# What a heme oxygenase surface asks of a small binder

A leucine sits exposed on a helix of this target, greasy and open to the solvent, and four side chains of the starting binder gather around it. Charged residues, many of them arginines, surround that patch. A binder here has to satisfy both kinds of neighbour.

The target is heme oxygenase from Hyphomonadaceae, and the sequence shown may be one domain of it. The binder is a 65-residue minibinder. Everything said here about structure or binding comes from computation; nothing has been measured.

Target sequence: MITTTEPQRSQDALRFALREETRSDHADSEAAFDRFDVTSRDGLRNFLSAQHIAIESLSEVYPDELPCGLNFDGILGELKSDISSLGGLGPLPTLAFSHMNHSLGVVYVLAGSHLGSKLLLQRVKNSAETQSVAAHAYLKNNHLPEVWKKFLSVASSQNWVDDRSAIVNSAKQTFTLFRQSADWVRREYV

Starting binder sequence: SSELYKDVTEEDVKNLRPLYNLVEKRFAELVAEAEKKGPVSDEEKDELYEQAVENIIQAVKKILQ

Co-folded model of the target and the binder:
């Protein structure tokens, strides 16, 4: 009789499959956003505007709550308020995004961005141009870190082997949307 | 202990990519250390990754003070 008492291993590692298989997509998105100097008012405004474009575009494709409690309304409100405090930009577009049923990859990208937000917030809060502006709400939001905790639990508690490729693809497309949003702002306002 | 991660420099904090590279490096170090005691589960790796993130955040905070 084969014992089943040994813990499951690597086949339940959705989070690390996502990290490994989207490494280049993540890097390309980061490179696009690194062109915005968040320690300047204009750079911070452009950064936040690009975030708003991507997240608004997702909200149009996913009008209902996504897995892990991901909801766009609060963070879109924070982005709108922060951008307005920096003088705003004209109307921002939405970009094309195809709805995908395997939306855990969307959750991974958005909620996983909380690391970047925490790091950027330290820079923004310690810069003369941006430390005193009322434009920190998105970067310090508590929503995405809480979604991330739920994502880790969901990713480790189920077997995702059959859905892995589709989930990875949805993450790749989400990173691409963020890169395209940053590229749009750079071309229009930088 | 609360030792700051030493590999973060003032140049590194200017952009996100160097900081993410440092998180990855720190994560690899934490995994290698944990593996000295036996195989590391995927759940343990998640915890070590969050520790690597926090290590880099604390180093960045100190540099920017």
């Amino acid at each position: 009789m084969i014992t089943t008492t040994e813990p499951q291993r690597s086949q339940d590692a959705l989070r690390f499959a996502l990290r490994e298989e989207t490494r280049s997509d993540h890097a390309d998105s980061e490179a696009a956003f690194d062109r915005f100097d968040v320690t300047s008012r204009d750079g911070l405004r452009n950064f936040l505007s690009a975030q708003h474009i991507a997240i608004e575009s997702l909200s149009e494709v996913y009008p209902d709550e996504l897995p892990c409690g991901l909801n766009f309304d609060g963070i879109l409100g924070e982005l709108k308020s922060d951008i307005s405090s920096l003088g705003g930009l004209g109307p921002l577009p939405t970009l094309a995004f195809s709805h995908m049923n395997h939306s855990l990859g969307v959750v991974y990208v958005l909620a996983g961005s909380h690391l970047g937000s925490k790091l950027l917030l330290q820079r923004v809060k310690n810069s003369a141009e941006t430390q005193s502006v009322a434009a920190h709400a998105y970067l310090k939001n508590n929503h995405l870190p809480e979604v991330w905790k739920k994502f880790l639990s969901v990713a480790s508690s189920q077997n995702w082997v059959d859905d892995r490729s589709a989930i990875v693809n949805s993450a790749k497309q989400t990173f691409t949307l963020f890169r395209q949003s940053a590229d749009w702002v750079r071309r229009e306002y930088v | 202990s609360s030792e700051l991660y030493k590999d973060v420099t003032e140049e590194d904090v200017k952009n996100l990519r160097p900081l993410y590279n440092l998180v990855e490096k720190r994560f690899a170090e934490l995994v290698a250390e944990a593996e000295k005691k036996g195989p590391v589960s995927d759940e343990e790796k998640d915890e070590l990754y969050e520790q690597a993130v926090e290590n880099i955040i604390q180093a960045v905070k100190k540099i920017l003070q």

The leucine is the target's Leu119. Around it lie the target's Leu115, Gly116, Gln122 and Arg123. Further along are Phe16, Arg15 and Arg19, with the acidic Glu30 and Asp34 at another edge. The binder meets them mainly through its helices 2 and 3. In each trial the candidate is compared with the parent, the best design so far.

## 1. Pro18→Gly

Problem: Pro18 lies near the start of the binder's helix 2. What happens when this rigid residue becomes glycine, the smallest and most flexible one?

Solution: With the Pro18→Gly swap, the candidate is expected to be a far stronger binder, and it becomes the new parent. Neither residue has a lasting contact with the target, so the effect must be indirect. Elsewhere, binder Asn15 now rests on target Asp34, and Val23 and Val53 reach Leu119, while Leu16 and Ile57 let go of Leu119. Glycine's flexibility may allow this resettling, though the contacts alone don't explain so large a gain.

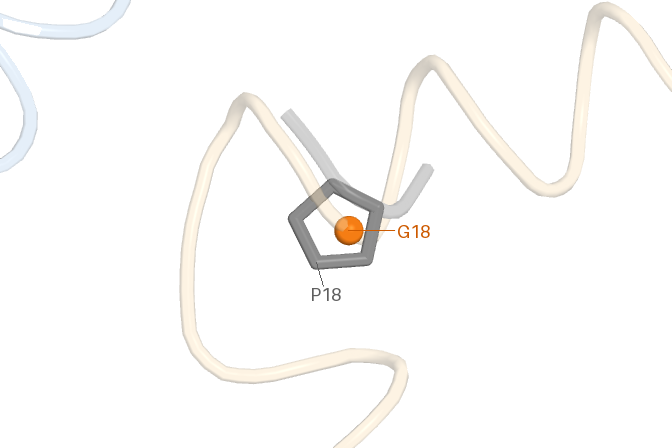
Close-up of Pro18→Gly, with the old side chain in gray and the new residue in orange; no target residue, which would be blue, is close enough to be drawn. These views use one predicted model apiece and draw its polar contacts as dashes; the description keeps to bonds found in a majority of the models.

## 2. Lys14→Gln/Leu19→Lys/Phe27→Asp

Problem: These swaps fall at the end of helix 1 and along helix 2. Can the binder take a neutral side chain at 14 and charged ones at 19 and 27?

Solution: The candidate carrying all three swaps scores far below the parent, which stays in place. In the parent, Lys14 makes a backbone hydrogen bond to target Arg123, Leu19 lies against Leu119, and Phe27 has only a marginal contact with Arg19. The model finds no reliable placement for the candidate, so its new contacts can't be read. A charged lysine is probably a poor partner for Leu119, but the three swaps can't be separated.

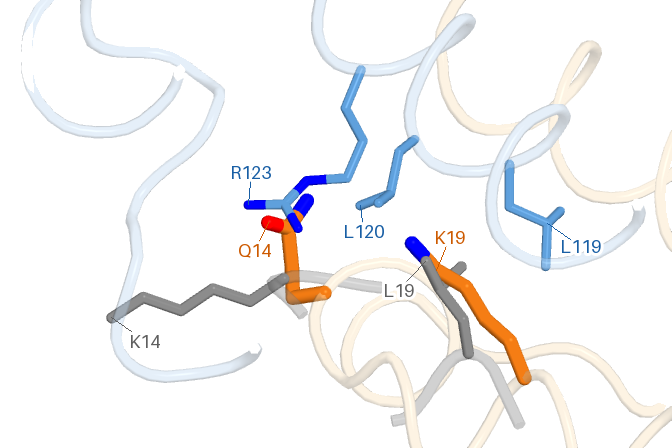
Close-up of Leu19→Lys and Lys14→Gln, with target residues Leu119, Leu120 and Arg123.

## 3. Lys45→Ile/Glu50→Tyr/Ile57→Tyr

Problem: All three positions are on helix 3. Would less charge and more aromatic surface suit this side of the binder?

Solution: This candidate is expected to be a far weaker binder, so the parent is kept. There, Lys45 lies along target Phe16, Glu50 hydrogen-bonds to Trp148, and Ile57 touches Lys118 and Gln122. What replaces those contacts is unknown, because the predicted complex is not dependable. Two tyrosines may simply be too bulky for the space, although the isoleucine at 45 could equally be involved.

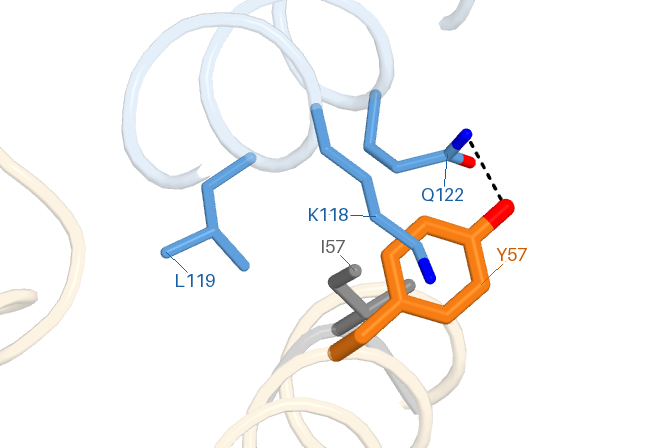
Close-up of Ile57→Tyr, with target residues Lys118, Leu119 and Gln122.

## 4. Val23→Lys/Pro39→Gly/Asp42→Asn

Problem: Val23 is on helix 2, Pro39 in the loop before helix 3, and Asp42 near the start of helix 3. How does the design respond when all three change?

Solution: The candidate scores below the parent and is not carried forward. Val23 had rested on target Leu119, and Lys23 has no stable partner. Position 39 touches nothing in either version, and Asn42 keeps Asp42's contact with Ala13. Binder Tyr49 gains Arg15 and Ile57 gains Leu119, but Val53 loses Leu119. Putting a charge beside a greasy patch may be part of the cost.

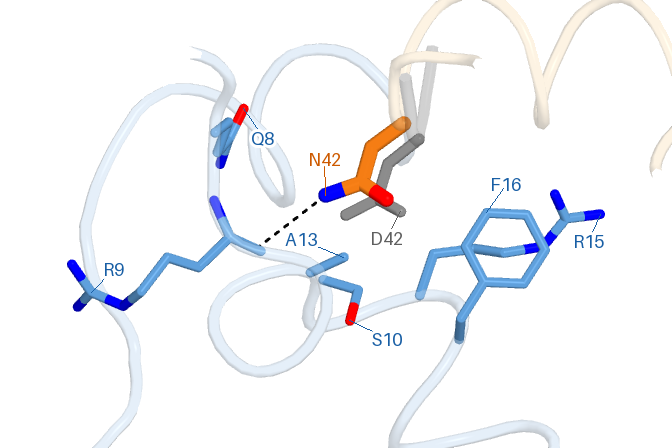
Close-up of Asp42→Asn, with target residues Gln8, Arg9, Ser10, Ala13, Arg15 and Phe16.

## 5. Lys14→Trp/Pro39→Gln/Leu64→Trp

Problem: Is there room for a large tryptophan at the end of helix 1 and another near the end of helix 3, with a polar glutamine in the loop between helices 2 and 3?

Solution: Far weaker binding is expected with these swaps, and the parent remains. Its Leu64 sits against target Arg123 and Asn126, and the backbone of Lys14 also bonds to Arg123. Pro39 has no target contact to lose. The candidate's pose is too uncertain to show what the tryptophans do. Their size is a plausible difficulty, but not a proven one.

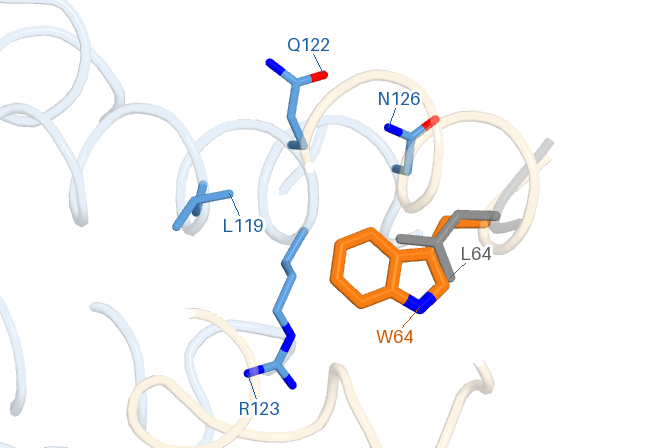
Close-up of Leu64→Trp, with target residues Leu119, Gln122, Arg123 and Asn126.

## 6. Glu10→Asp/Arg17→Ala/Pro39→Lys

Problem: Arg17 opens helix 2, while positions 10 and 39 face away from the target. Does the arginine side chain matter?

Solution: The parent holds its place, since the candidate with these three swaps is expected to be a weaker binder. The hydrogen bond from residue 17 to target Asp34 survives, as it may well do when it comes from the backbone rather than the side chain. The only contact lost is Val53 on Leu119. Alanine also removes a positive charge near the acidic Asp34, which may count against it.

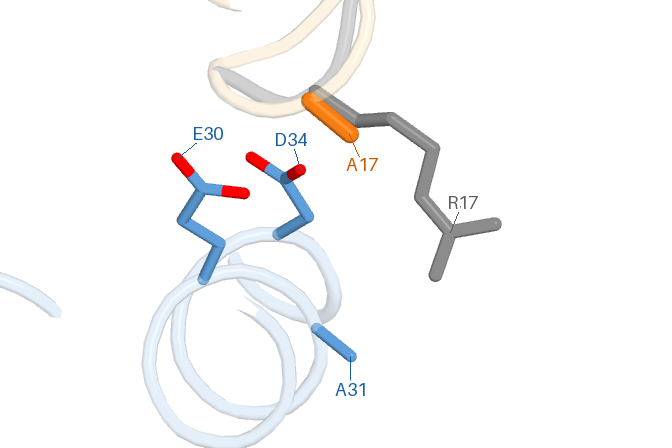
Close-up of Arg17→Ala, with target residues Glu30, Ala31 and Asp34.

## 7. Arg17→Gly/Phe27→Leu/Tyr49→Arg

Problem: Here an arginine leaves position 17 on helix 2 and another arrives at position 49 on helix 3, while Phe27 becomes a smaller leucine. Does it matter where the positive charge sits?

Solution: The candidate scores far below the parent, which is retained. Gly17 keeps the backbone bond to target Asp34, and Leu27 loses a contact that was already marginal. Arg49 still touches Leu115, as Tyr49 did, but now lies close to Arg19, another positive charge. Contacts from binder Lys45 and Asp46 to Phe16, and from Val60 to Gln122, disappear. Repulsion between the two arginines is a likely contributor.

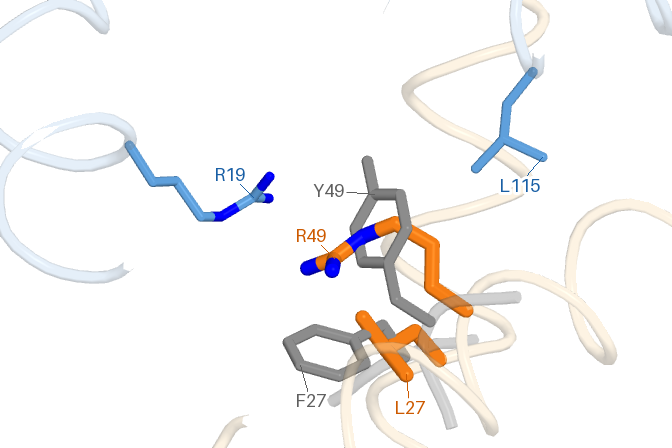
Close-up of Tyr49→Arg and Phe27→Leu, with target residues Arg19 and Leu115.

## 8. Leu19→Asn/Glu43→Lys/Gln65→Arg

Problem: Leu19 is in the middle of helix 2, Glu43 early in helix 3, and Gln65 at the very end of the chain. Can a polar side chain stand in for the leucine?

Solution: Weaker binding is expected from this candidate, and the parent stands. Asn19 still meets target Leu119, but the surroundings loosen: Val13 loses its backbone bond to Arg123, and Val23 and Val53 both leave Leu119. Ile57 picks that leucine up. The changes at 43 and 65 bring no firm contacts. Polar asparagine is probably a poorer match for Leu119 than leucine was.

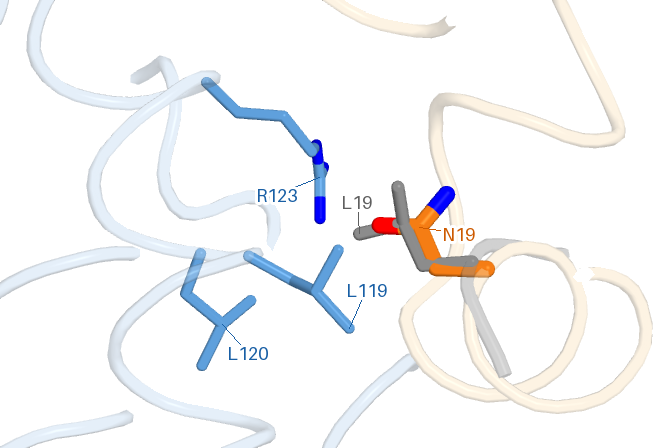
Close-up of Leu19→Asn, with target residues Leu119, Leu120 and Arg123.

## 9. Asp46→Leu/Val53→Phe/Gln65→Thr

Problem: On helix 3, an acidic residue becomes greasy and a valine becomes a larger aromatic, with a small change at the chain's end. Does the added hydrophobic surface help?

Solution: With these swaps the candidate is expected to be a far weaker binder; the parent goes on unchanged. Its Asp46 forms a salt bridge with target Arg15 and also touches Phe16 and Leu152, while Val53 rests on Leu115 and Leu119. No trustworthy arrangement emerges for the new side chains. Leucine can't pair with Arg15's charge, which may explain part of the drop.

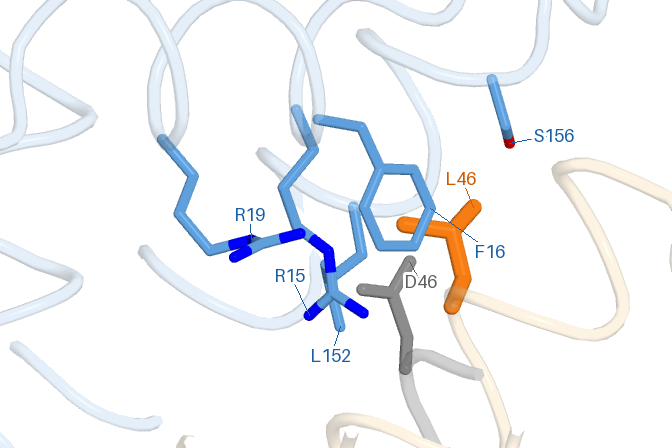
Close-up of Asp46→Leu, with target residues Arg15, Phe16, Arg19, Leu152 and Ser156.

## 10. Leu19→Thr

Problem: Position 19 now changes alone. Is the smaller, more polar threonine enough in the middle of helix 2?

Solution: The Leu19→Thr candidate scores below the parent and is set aside. Since nothing else changes, the loss belongs to this swap. Thr19 still touches target Leu119, but Val13 gives up its backbone bond to Arg123, and Val23 and Val53 leave Leu119. Leu16 gains Asp34 and Ile57 gains Leu119, apparently without making up the difference. Threonine likely offers Leu119 too little greasy surface.

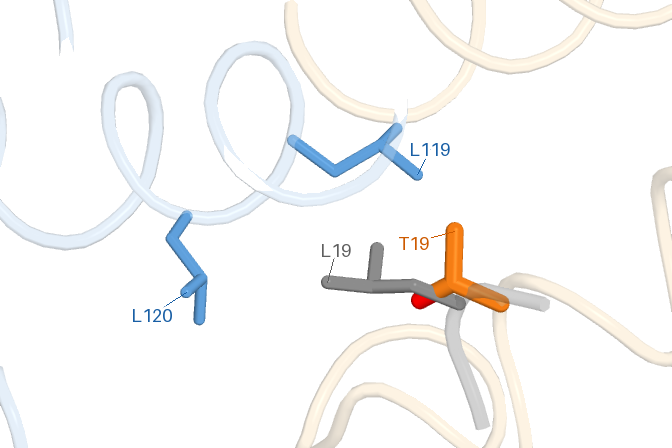
Close-up of Leu19→Thr, with target residues Leu119 and Leu120.

## 11. Ile56→Gln

Problem: Ile56 is on helix 3, and it too changes alone. Can glutamine, similar in length but polar, do its job?

Solution: The parent survives again, as the glutamine candidate is expected to be a weaker binder. Ile56 sat firmly on target Leu119, whereas Gln56 only grazes it. Val23 and Val53 also lose Leu119, and Leu16 loses Gly116, with Ile57 moving onto Leu119 in partial exchange. The simplest reading is that a polar side chain suits this greasy spot poorly.

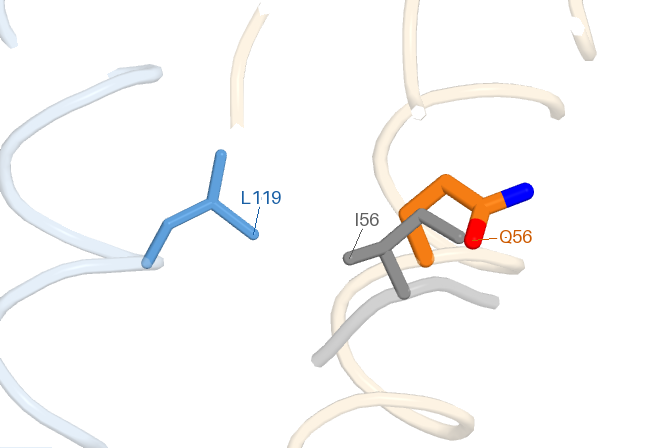
Close-up of Ile56→Gln, with target residue Leu119.

## 12. Arg17→Phe/Glu29→Lys/Asp42→Glu

Problem: What if the first residue of helix 2 becomes aromatic, while Glu29 reverses its charge and Asp42 grows slightly longer?

Solution: The candidate scores far below the parent, and nothing is carried over. In the parent, Arg17 makes a backbone bond to target Asp34, Asp42 touches Ala13, and Glu29 has no settled contact. The candidate's own contacts can't be trusted. Phenylalanine brings bulk without the positive charge that could suit this acidic edge, but the other two swaps may share the blame.

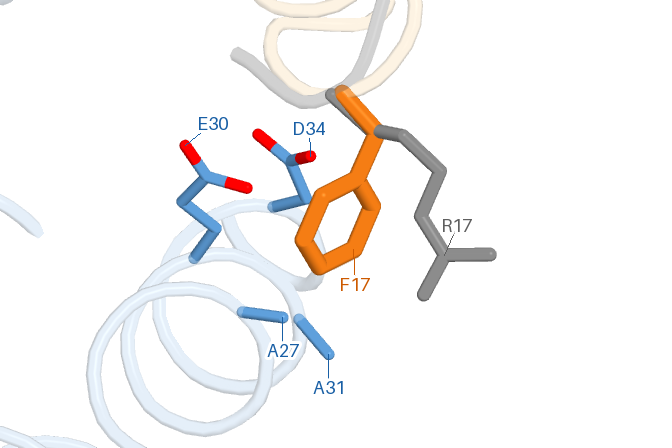
Arg17→Phe laid onto the earlier design's pose, with target residues Ala27, Glu30, Ala31 and Asp34.

## 13. Glu43→Lys/Val53→Phe/Val60→His

Problem: All three positions lie on helix 3. Do two larger ring-bearing side chains, at 53 and 60, improve its grip?

Solution: The expected result is a weaker binder, so the parent stays. Locally, His60 looks busy: it touches target Leu119, Gln122 and Arg123 and hydrogen-bonds to Gln122, where Val60 touched Gln122 alone. Ile57 and Lys61 add backbone bonds to Gln122. Yet Phe53 keeps Leu115 and loses Leu119, Val23 and Ile56 also leave Leu119, and Tyr49 leaves Leu115. The extra bulk may disturb the greasy contacts.

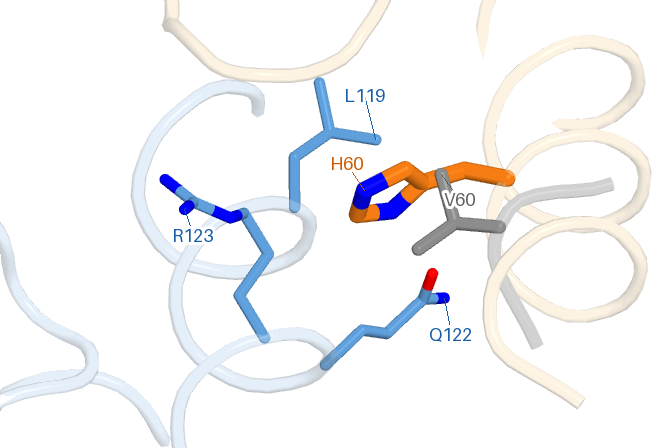
Close-up of Val60→His, with target residues Leu119, Gln122 and Arg123.

## 14. Glu10→Lys/Asn15→Thr/Tyr20→Met

Problem: Tyr20 is a well-connected aromatic on helix 2, Asn15 is in the loop before it, and Glu10 faces away from the target. Can a flexible methionine replace the tyrosine?

Solution: This candidate is expected to be a stronger binder and becomes the new parent. That is surprising at position 20: Tyr20 touched target His26, Glu30 and Gly116 and hydrogen-bonded to Gly116's backbone, while Met20 keeps only Glu30. Thr15 holds on to Asp34. Nearby, Arg17 gains Ala27 and a salt bridge with Glu30. That pairing of opposite charges may help, but no single swap can claim the gain.

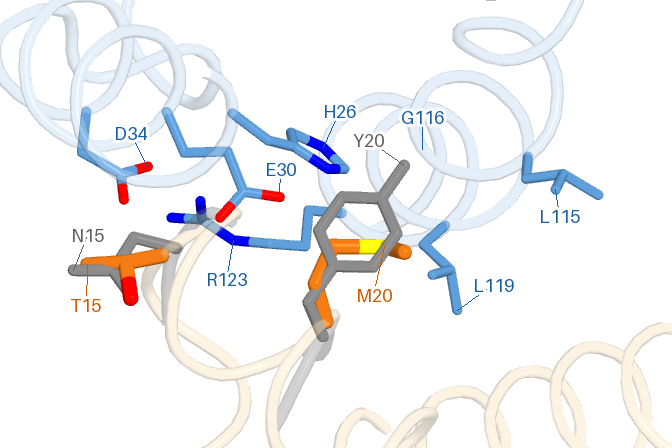
Close-up of Tyr20→Met and Asn15→Thr, with target residues His26, Glu30, Asp34, Leu115, Gly116, Leu119 and Arg123.

## 15. Tyr5→Pro/Arg26→His/Ile57→Ala

Problem: Tyr5 and Arg26 make no lasting contact with the target, but Ile57 on helix 3 does. What follows when it shrinks to alanine?

Solution: The candidate scores above the parent and takes its place. Ile57 had touched target Lys118, Leu119 and Gln122; Ala57 only skims the last two. Val53 returns to Leu119, perhaps because the smaller alanine leaves it room. Against that, Arg17 loses Ala27 and its salt bridge with Glu30, and Asp42 loses a hydrogen bond to Ala13's backbone. The contacts don't fully account for the gain.

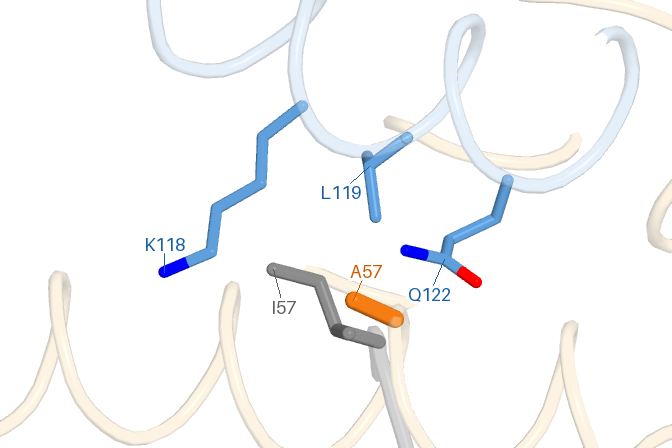
Close-up of Ile57→Ala, with target residues Lys118, Leu119 and Gln122.

## The final design

The best design is this last candidate, expected to be a far stronger binder than the start. It combines Pro18→Gly with the swaps from trials 14 and 15.

Final binder sequence: SSELPKDVTKEDVKTLRGLMNLVEKHFAELVAEAEKKGPVSDEEKDELYEQAVENIAQAVKKILQ

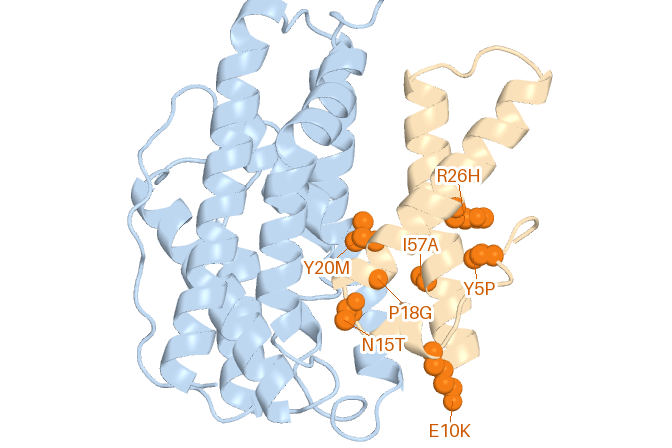
The whole final complex, with the target in pale blue, the binder in pale orange, and the side chains that differ from the start as orange spheres.

## What this target wants from a binder

The predictions favor a greasy core around the target's Leu119. Binder positions 19 and 56 carry it, and the evidence is clearest there: threonine at 19 and glutamine at 56 each weaken the predicted binding on their own. Leucine and isoleucine are the better choices. Valine at 53 belongs to the same core; phenylalanine there appears only in weaker candidates, always with other swaps.

Around that core, charge should be matched. Asp46 faces the target's Arg15 and Glu24 faces Arg19, though Glu24 was never varied. An arginine at 49 sits near Arg19 and is best avoided. Arg17 looks worth keeping beside the acidic Glu30 and Asp34, since alanine, glycine and phenylalanine all came with weaker predictions, but never alone.

Size needs restraint. Tyrosine at 57 and tryptophan at 14 and 64 appear only in far weaker combinations, while alanine at 57 is part of a stronger one. Methionine at 20 is likewise acceptable in company. Finally, glycine at 18, tested alone, brings a large predicted gain without touching the target: a binder's own backbone can matter as much as its contacts.